# A helical minibinder against a DUF2116 zinc-ribbon protein

How can a helix grip a surface on which oily side chains lie among amides, hydroxyls and charges? The target, a DUF2116 family Zn-ribbon domain-containing protein from Bacteroidota, posed this problem with a site made of strands and loops. A partner had to cover nonpolar surface while compensating any polar group it took away from water.

Target sequence: MEKLISCLECGGAMKGRRGKKFCSDQCRAAYHNTQKSDEEKKVLQLNSILRKNRSILKKLNPEGYTNLRPEVLKQLGFDFRFYTHQYKTDQDATYYFCYEWGYQVLEQQGKVLIVQWQKYMKPFSPLPK

Starting binder sequence: NYEESREELMKMLHEITAVRQRLLAAEKKYGKRSPAARRLRRKFDRMVREAIRRARAGGHERLERAFRRNEGV

Computed backbone of the complex, before any changes:
Amino acid sequence: MEKLISCLECGGAMKGRRGKKFCSDQCRAAYHNTQKSDEEKKVLQLNSILRKNRSILKKLNPEGYTNLRPEVLKQLGFDFRFYTHQYKTDQDATYYFCYEWGYQVLEQQGKVLIVQWQKYMKPFSPLPK
Amino acid sequence: NYEESREELMKMLHEITAVRQRLLAAEKKYGKRSPAARRLRRKFDRMVREAIRRARAGGHERLERAFRRNEGV
């Protein structure tokens, strides 16, 4: 004999053992599909930001060497909050990468250097291949 | 080959840029005539000269111009 409880998806009364959450397999599947969809949307939003950042860096520096003011990046929609990884050099420089394109802050000049990942940065390859 | 030398030159460019940041910081903190700033200046100048030499030898005209912008800086 189970207690009266409410289905998490439809709100309908049901009987069941302690811990039962759904009145049917259909309600259980619908609930989990909604949660999964919302989480996936957030992941896709972040991926979109990272891809836009990468595109901006690539367009501005196809040769792998451009110094510019950070305001130029921001005006193009670059989001400095998000990157995929960092790389620190032997000379104490830090590069912030959105995949294979990144930047270094040149504090003494008030600029950024746009960089492309190079083989010498091997331990932190931006691509798995 | 040409692509391998380009990769080495890009590494040199990144190293020169990092050393320049350390040089400018040392000059601001200790002065241009300080031993620390002078040591970094000599290192920077040597790295730039070597990068120019290699870029020219390898036919990397755009990288040679980029390195030359660091001469006498």

All structures and binding effects described here were computed, and none was measured. The 73-residue binder laid its first helix across the target's strands, while its third helix met the target loop containing Glu63 and Tyr65. Each trial made one or more substitutions in the running best binder and was compared with it.

## The ends of the first helix

Trial 1 combined Ala18Ser, Leu24Phe, Lys28Glu and Asn70Ala, and was predicted to diminish binding greatly. Binder Ala18 had rested against target Gln91, and binder Leu24 against target Gln108 and Gln109. The variant could not be placed reliably on the target, so no single substitution could be blamed.

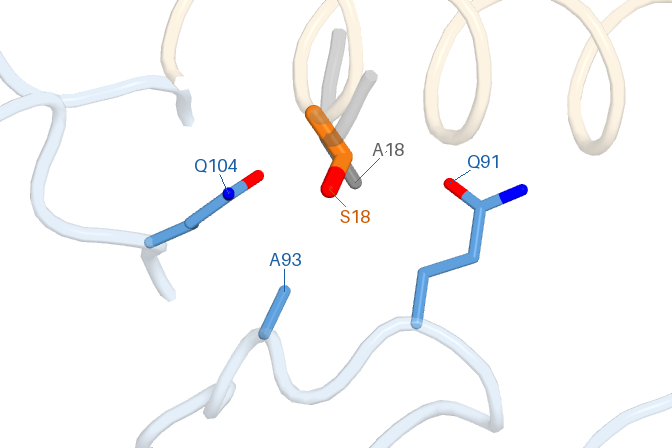
Ala18Ser near target Gln91, Ala93 and Gln104, with the old side chain gray, the new one orange and target residues blue. Throughout, dashed lines are the polar contacts of just the one model drawn; the description keeps to bonds found in a majority of the models.

Lys28Arg, in trial 2, left predicted binding essentially unchanged. The lysine had only grazed target Gln108, whereas arginine, with its broad guanidinium group, packed against it and formed a hydrogen bond. Such a bond at an exposed edge may gain little over one with water. The starting design remained the running best.

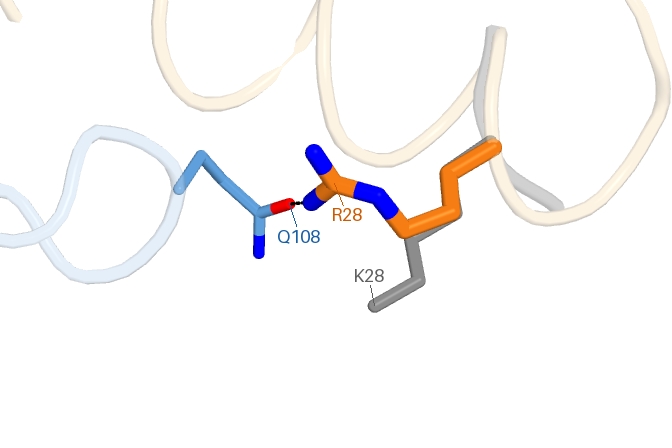
Lys28Arg beside target Gln108.

In trial 3, Arg6Lys likewise made no appreciable difference to predicted binding and was not retained. Arginine had formed a salt bridge with target Glu63 and a hydrogen bond to its backbone, while lysine made no lasting contact. Those interactions appeared dispensable, perhaps because binder Arg62 also paired with that glutamate.

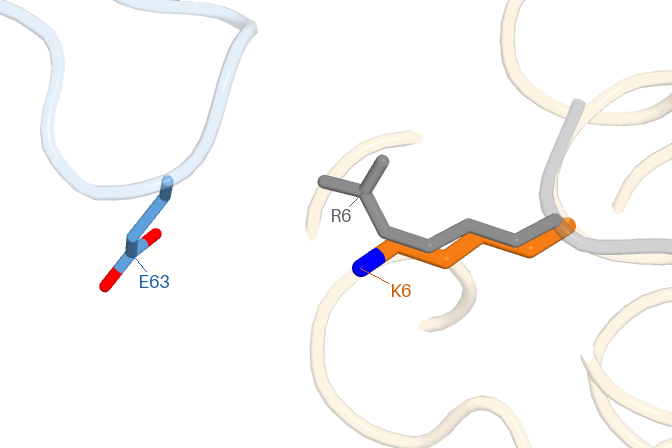
Arg6Lys beside target Glu63.

Trial 4 brought together Met10Gln, Leu24Phe, Ala25Met and Lys28Glu, with a steep predicted loss of binding. Binder Met10 had packed against target Gly64 and Gln118, and binder Ala25 against target Gln108. No dependable complex emerged. Leu24Phe and Lys28Glu had also featured in trial 1, which made them suspects without isolating either.

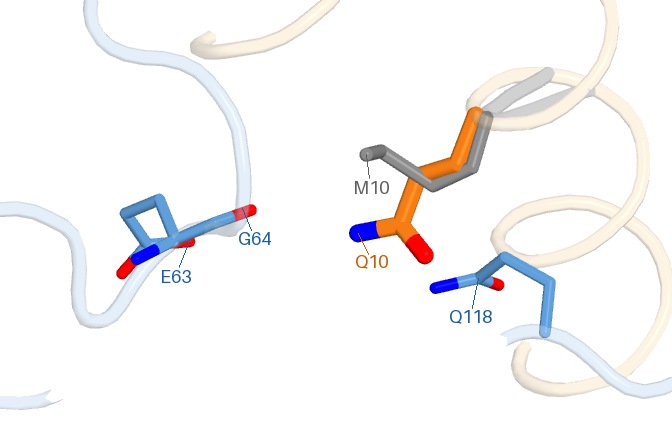
Met10Gln, laid onto the earlier design's pose, with target Glu63, Gly64 and Gln118.

## The contact with target Tyr65

On its own, Leu13Gln was predicted to diminish binding sharply in trial 5. The leucine had lain against the ring of target Tyr65, and with glutamine there was no credible bound arrangement. Since the two side chains are similar in size, the likely cost lay in bringing a polar amide into a hydrophobic contact.

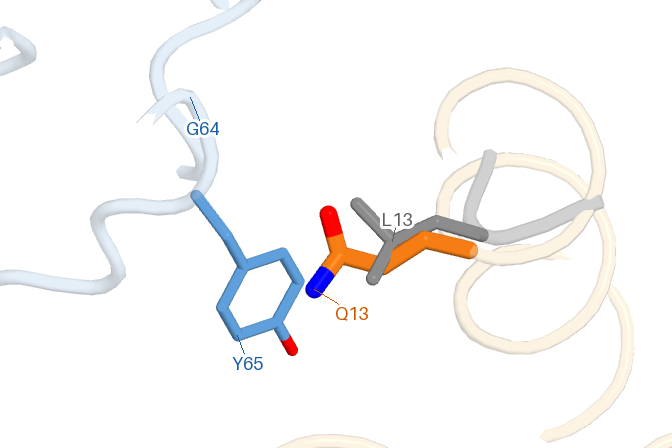
Leu13Gln beside target Gly64 and Tyr65.

Trial 6, Leu13Ser, also diminished predicted binding severely. Serine kept no stable contact with the target. Farther along the helix, binder His14 lost its packing on target Tyr120, and binder Gln21 its packing on target Gln108. A substantial nonpolar side chain at position 13 seemed to help seat the whole helix.

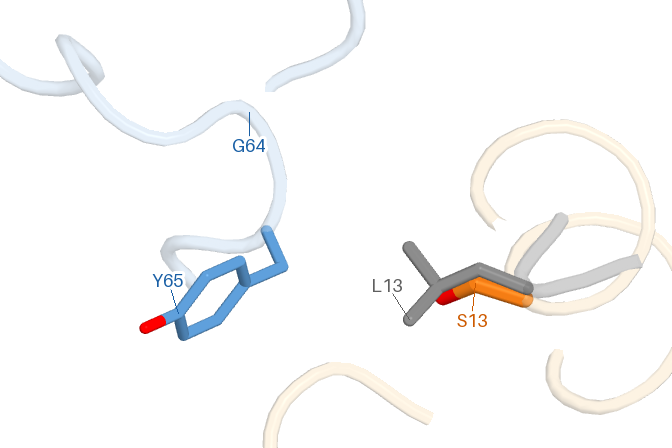
Leu13Ser beside target Gly64 and Tyr65.

Glu7Asp, Leu13Phe, Arg20Leu and Leu24Met together left predicted binding about level in trial 7. Phenylalanine preserved the contact with target Tyr65 and also reached target Leu113, consistent with a need for hydrophobic bulk. Methionine kept the packing on target Gln108 and Gln109, while the shorter aspartate gave up the salt bridge to target Lys119. Gains and losses may have cancelled, and the set was not kept.

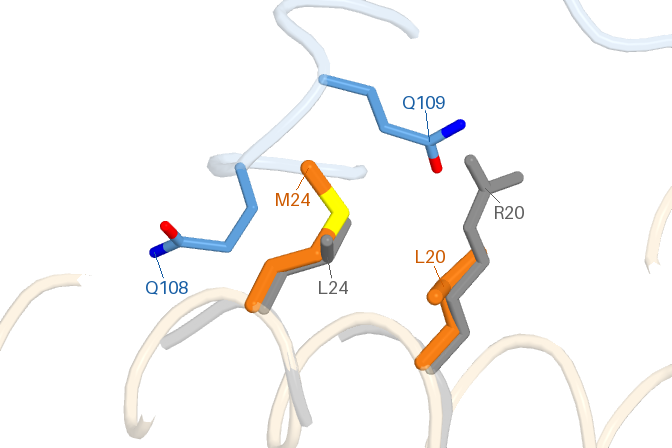
Leu24Met and Arg20Leu near target Gln108 and Gln109.

## The strands and their flanking loops

Trial 8 introduced Ala18Glu, which was predicted to boost binding. Alanine had touched only target Gln91. Glutamate extended over target Thr89, Ala93 and Tyr95 and hydrogen-bonded to the threonine and tyrosine. Their hydroxyls are natural donors for a carboxylate, which probably explained the gain, even though binder Glu7 lost its salt bridge to target Lys119. This variant became the running best.

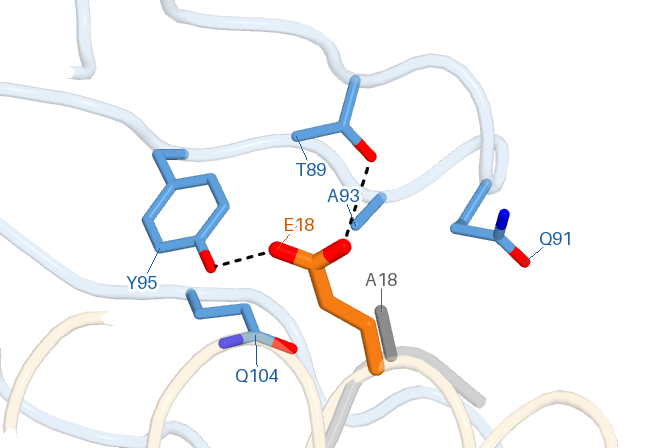
Ala18Glu among target Thr89, Gln91, Ala93, Tyr95 and Gln104.

With Lys11Val, Arg20His, Arg22Ser and Lys43Ser, trial 9 was predicted to diminish binding heavily. Binder Lys11 had packed on target Tyr120, and binder Arg22 had hydrogen-bonded to target Gln91. Shorter side chains might have fallen short of both partners, but the variant's placement was too uncertain to tell.

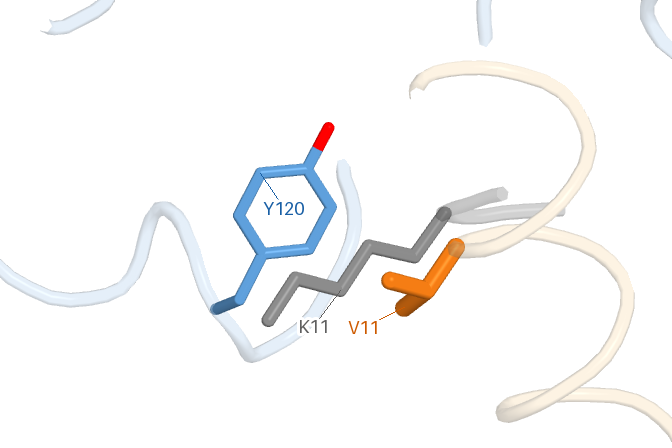
Lys11Val beside target Tyr120.

Predicted binding also fell steeply in trial 10, which made His14Met, Arg20Tyr, Gln21Met and Leu24Gln. Binder His14 had packed on target Val115 and hydrogen-bonded to target Tyr120, while binder Gln21 had bonded to the target loop from Glu107 to Gln109. Methionine is a poor substitute for such polar groups, though without a trustworthy complex the cause stayed open.

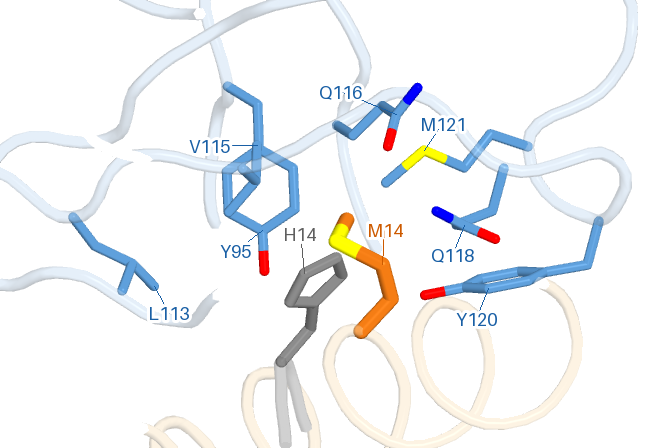
His14Met amid target Tyr95, Leu113, Val115, Gln116, Gln118, Tyr120 and Met121.

Trial 11 comprised Lys11Leu, Thr17Gln, Gln21Phe and Ala25Asn, and it too was predicted to diminish binding greatly. Binder Thr17 had fitted against target Gln104, Leu106 and Leu113. Larger residues at 17, 21 and 25 could have crowded this face of the helix, but no convincing docked structure was available to confirm it.

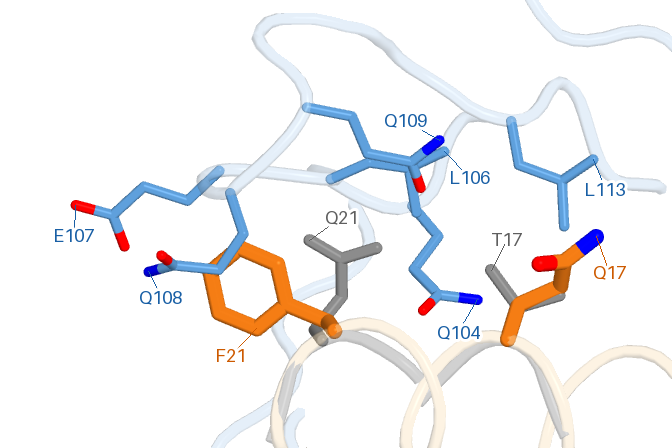
Gln21Phe and Thr17Gln, laid onto the earlier design's pose, with target Gln104, Leu106, Glu107, Gln108, Gln109 and Leu113.

The single substitution Ala25Glu caused a large drop in predicted binding in trial 12. Glutamate still packed on target Gln108, but binder Gln21 lost its hydrogen bond to that residue's backbone, and binder Glu18 its packing on target Tyr95. New contacts with target Lys119 and Gln109 did not compensate. The larger, charged side chain may have nudged the helix out of position, and the alanine stayed.

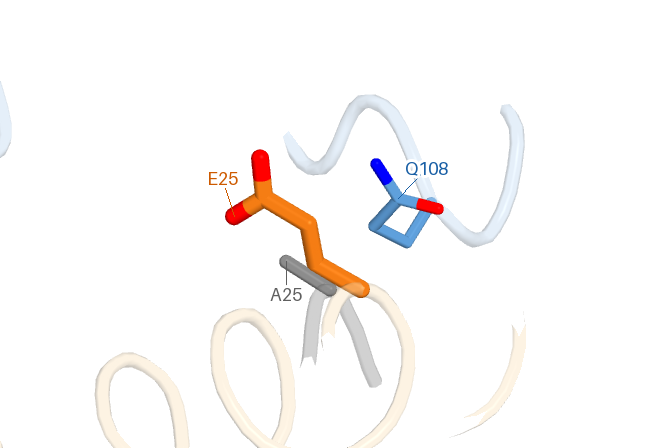
Ala25Glu beside target Gln108.

In trial 13, Glu7Leu, Leu13Arg, Leu24Phe and Lys28Gly were predicted to diminish binding drastically, and the binder found no well-defined position. Arginine put a charge where leucine had met target Tyr65, a plausible cause given trials 5 and 6. Glycine could also have loosened the helix.

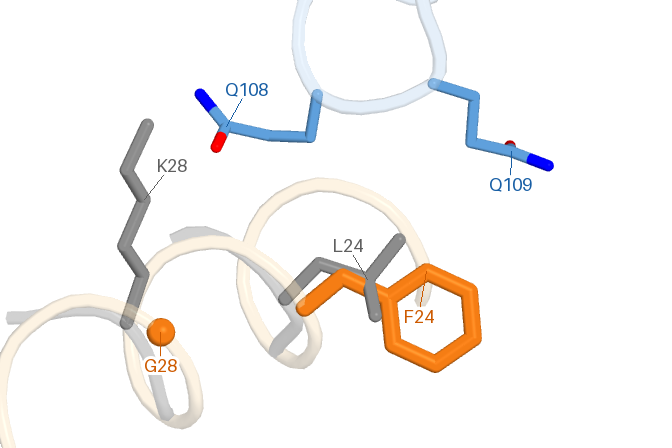
Leu24Phe and Lys28Gly, laid onto the earlier design's pose, near target Gln108 and Gln109.

## The supporting helices and the rim

Glu64Leu was predicted to boost binding in trial 14 and joined Ala18Glu in the running best. Neither side chain at this third-helix position made sustained contact with the target, so the effect was presumably indirect. Binder Thr17 gained a hydrogen bond to target Tyr65, and binder Glu7 and Met10 regained packing on target Lys119 and Gln118, respectively, while some packing around the strands lapsed. Leucine may have altered how the helices settled together.

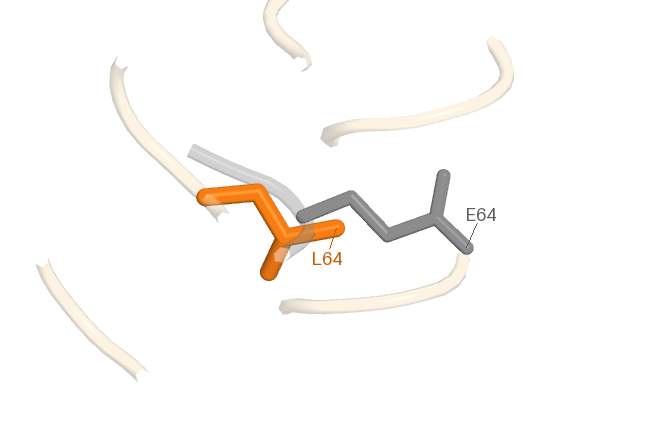
Glu64Leu, with no target residue close enough to be drawn.

Trial 15 made Arg56Glu in the second helix, which diminished predicted binding and was discarded. This position also lay away from the target, yet the contacts just gained by binder Glu7, Met10 and Thr17 disappeared as others returned. The charge reversal may have disturbed the binder's own electrostatics, though the contacts offered no direct explanation.

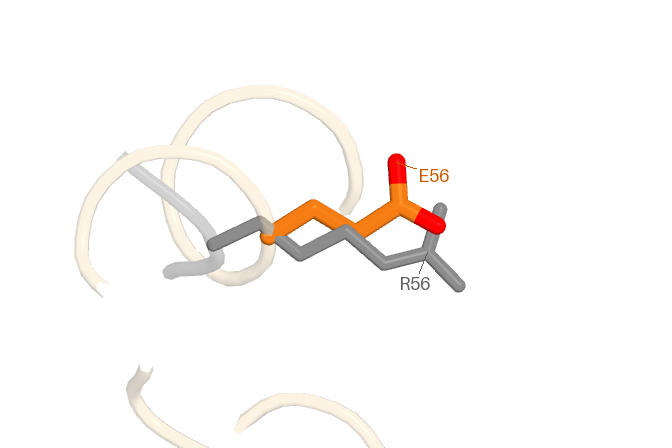
Arg56Glu, with no target residue near enough to appear.

For Glu7Gln, Arg20His, Arg54Lys and Glu71Met, in trial 16, the prediction was a boost in binding, and all four entered the running best. Glutamine kept the packing on target Lys119 without the salt bridge. Methionine surrendered the glutamate's hydrogen bonds to target Tyr65 and Asn67, histidine only brushed target Gln109, and lysine stayed clear of the target. Binder His14 regained packing on target Tyr120, while binder Thr17 lost it on target Leu106. These changes did not readily explain the gain, and no one substitution could be credited.

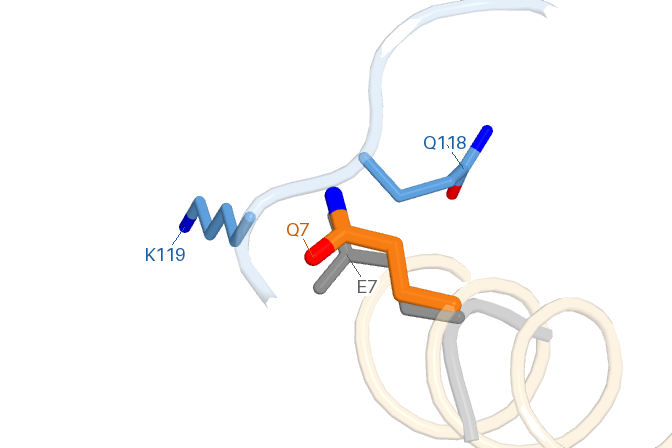
Glu7Gln beside target Gln118 and Lys119.

Arg65His had a negligible effect on predicted binding in trial 17 and was not adopted. Neither residue engaged the target steadily and no other contact changed, suggesting that this binder position contributed little to recognition.

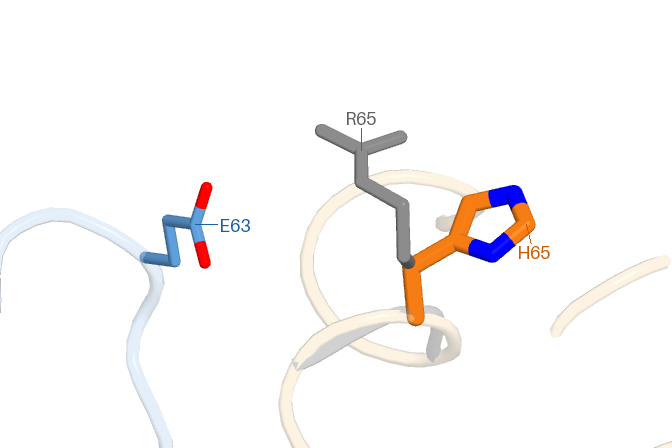
Arg65His near target Glu63.

Trial 18 joined Gln7Trp, Met10His, His20Asn and Leu63His, and was predicted to diminish binding greatly. Tryptophan packed on target Gln118 rather than Lys119, while binder His10 only skimmed the glutamine that methionine had packed against. Binder His63 added a hydrogen bond to the backbone of target Gly64, but binder Asn70 lost its packing on target Thr66 and a backbone hydrogen bond to target Asn67. Replacing two nonpolar residues with histidines may have unsettled the fit along this loop.

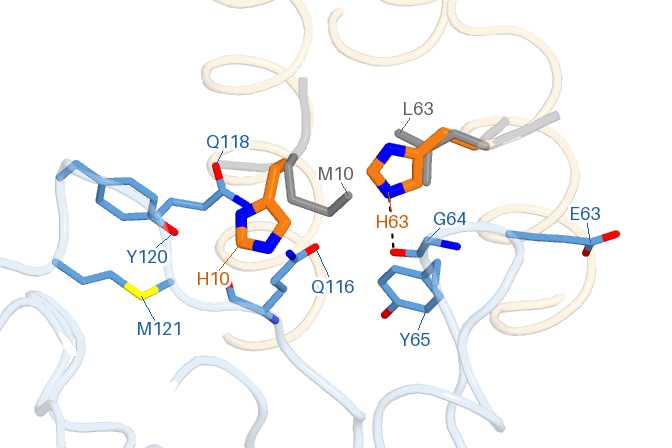
Leu63His and Met10His with target Glu63, Gly64, Tyr65, Gln116, Gln118, Tyr120 and Met121.

In trial 19, Gln21Leu, Leu24Tyr, Arg65Lys and Arg69Lys left predicted binding much as it was, and none was carried forward. Leucine kept the packing on target Leu106 but lost the glutamine's hydrogen bonds to the adjoining loop. Tyrosine still packed on target Gln108 and Gln109, and binder Lys69 dropped the salt bridge to target Glu63. Those polar links therefore seemed replaceable in this combination, and position 24 could accept a ring.

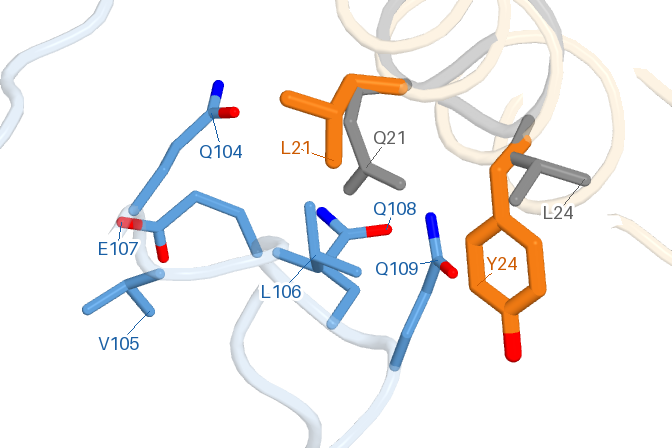
Gln21Leu and Leu24Tyr against target Gln104, Val105, Leu106, Glu107, Gln108 and Gln109.

## The interface as a whole

The best design overall came from trial 16 and carried Glu7Gln, Ala18Glu, Arg20His, Arg54Lys, Glu64Leu and Glu71Met. It was predicted to bind far better than the starting design, with a confidently modelled interface.

Final binder sequence: NYEESRQELMKMLHEITEVHQRLLAAEKKYGKRSPAARRLRRKFDRMVREAIRKARAGGHERLLRAFRRNMGV

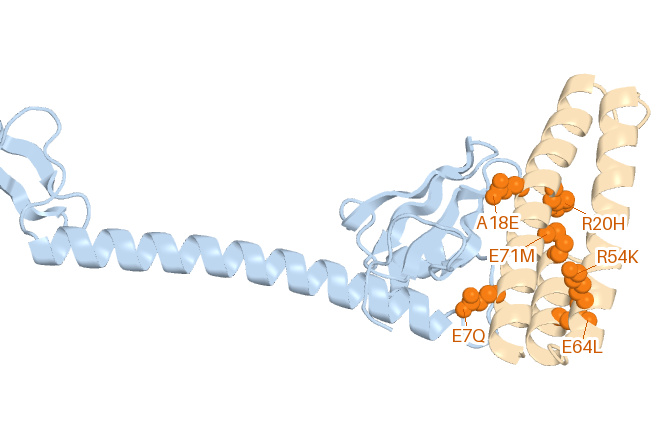
The final complex, with the target pale blue, the binder pale orange and side chains that differ from the start shown as orange spheres.

The predictions favored a first helix with a sizeable hydrophobic residue at position 13 against target Tyr65, a glutamate at 18 to meet the hydroxyls of target Thr89 and Tyr95, and a small alanine at 25 beside target Gln108. Away from the target, they preferred leucine to glutamate at binder position 64.

Binder Met10, Lys11, His14 and Thr17 completed the central contact, covering target Gln118, Tyr120, Val115 and Leu113. They were replaced only in groups, so the case for keeping each was weaker. On the third helix, binder Leu63, Phe67 and Asn70 lined the target loop from Gly64 to Asn67. Binder positions 21 and 24 tolerated some alternatives that preserved packing, and individual salt bridges at the rim appeared to matter little.

The predictions argued most clearly against polar residues at binder position 13 and glutamate at 25, and less strongly against reversing the charge at 56. They favored hydrophobic cover for the target's Tyr65 ring, a carboxylate for its strand hydroxyls, and room for the helix to lie close to its glutamine loop.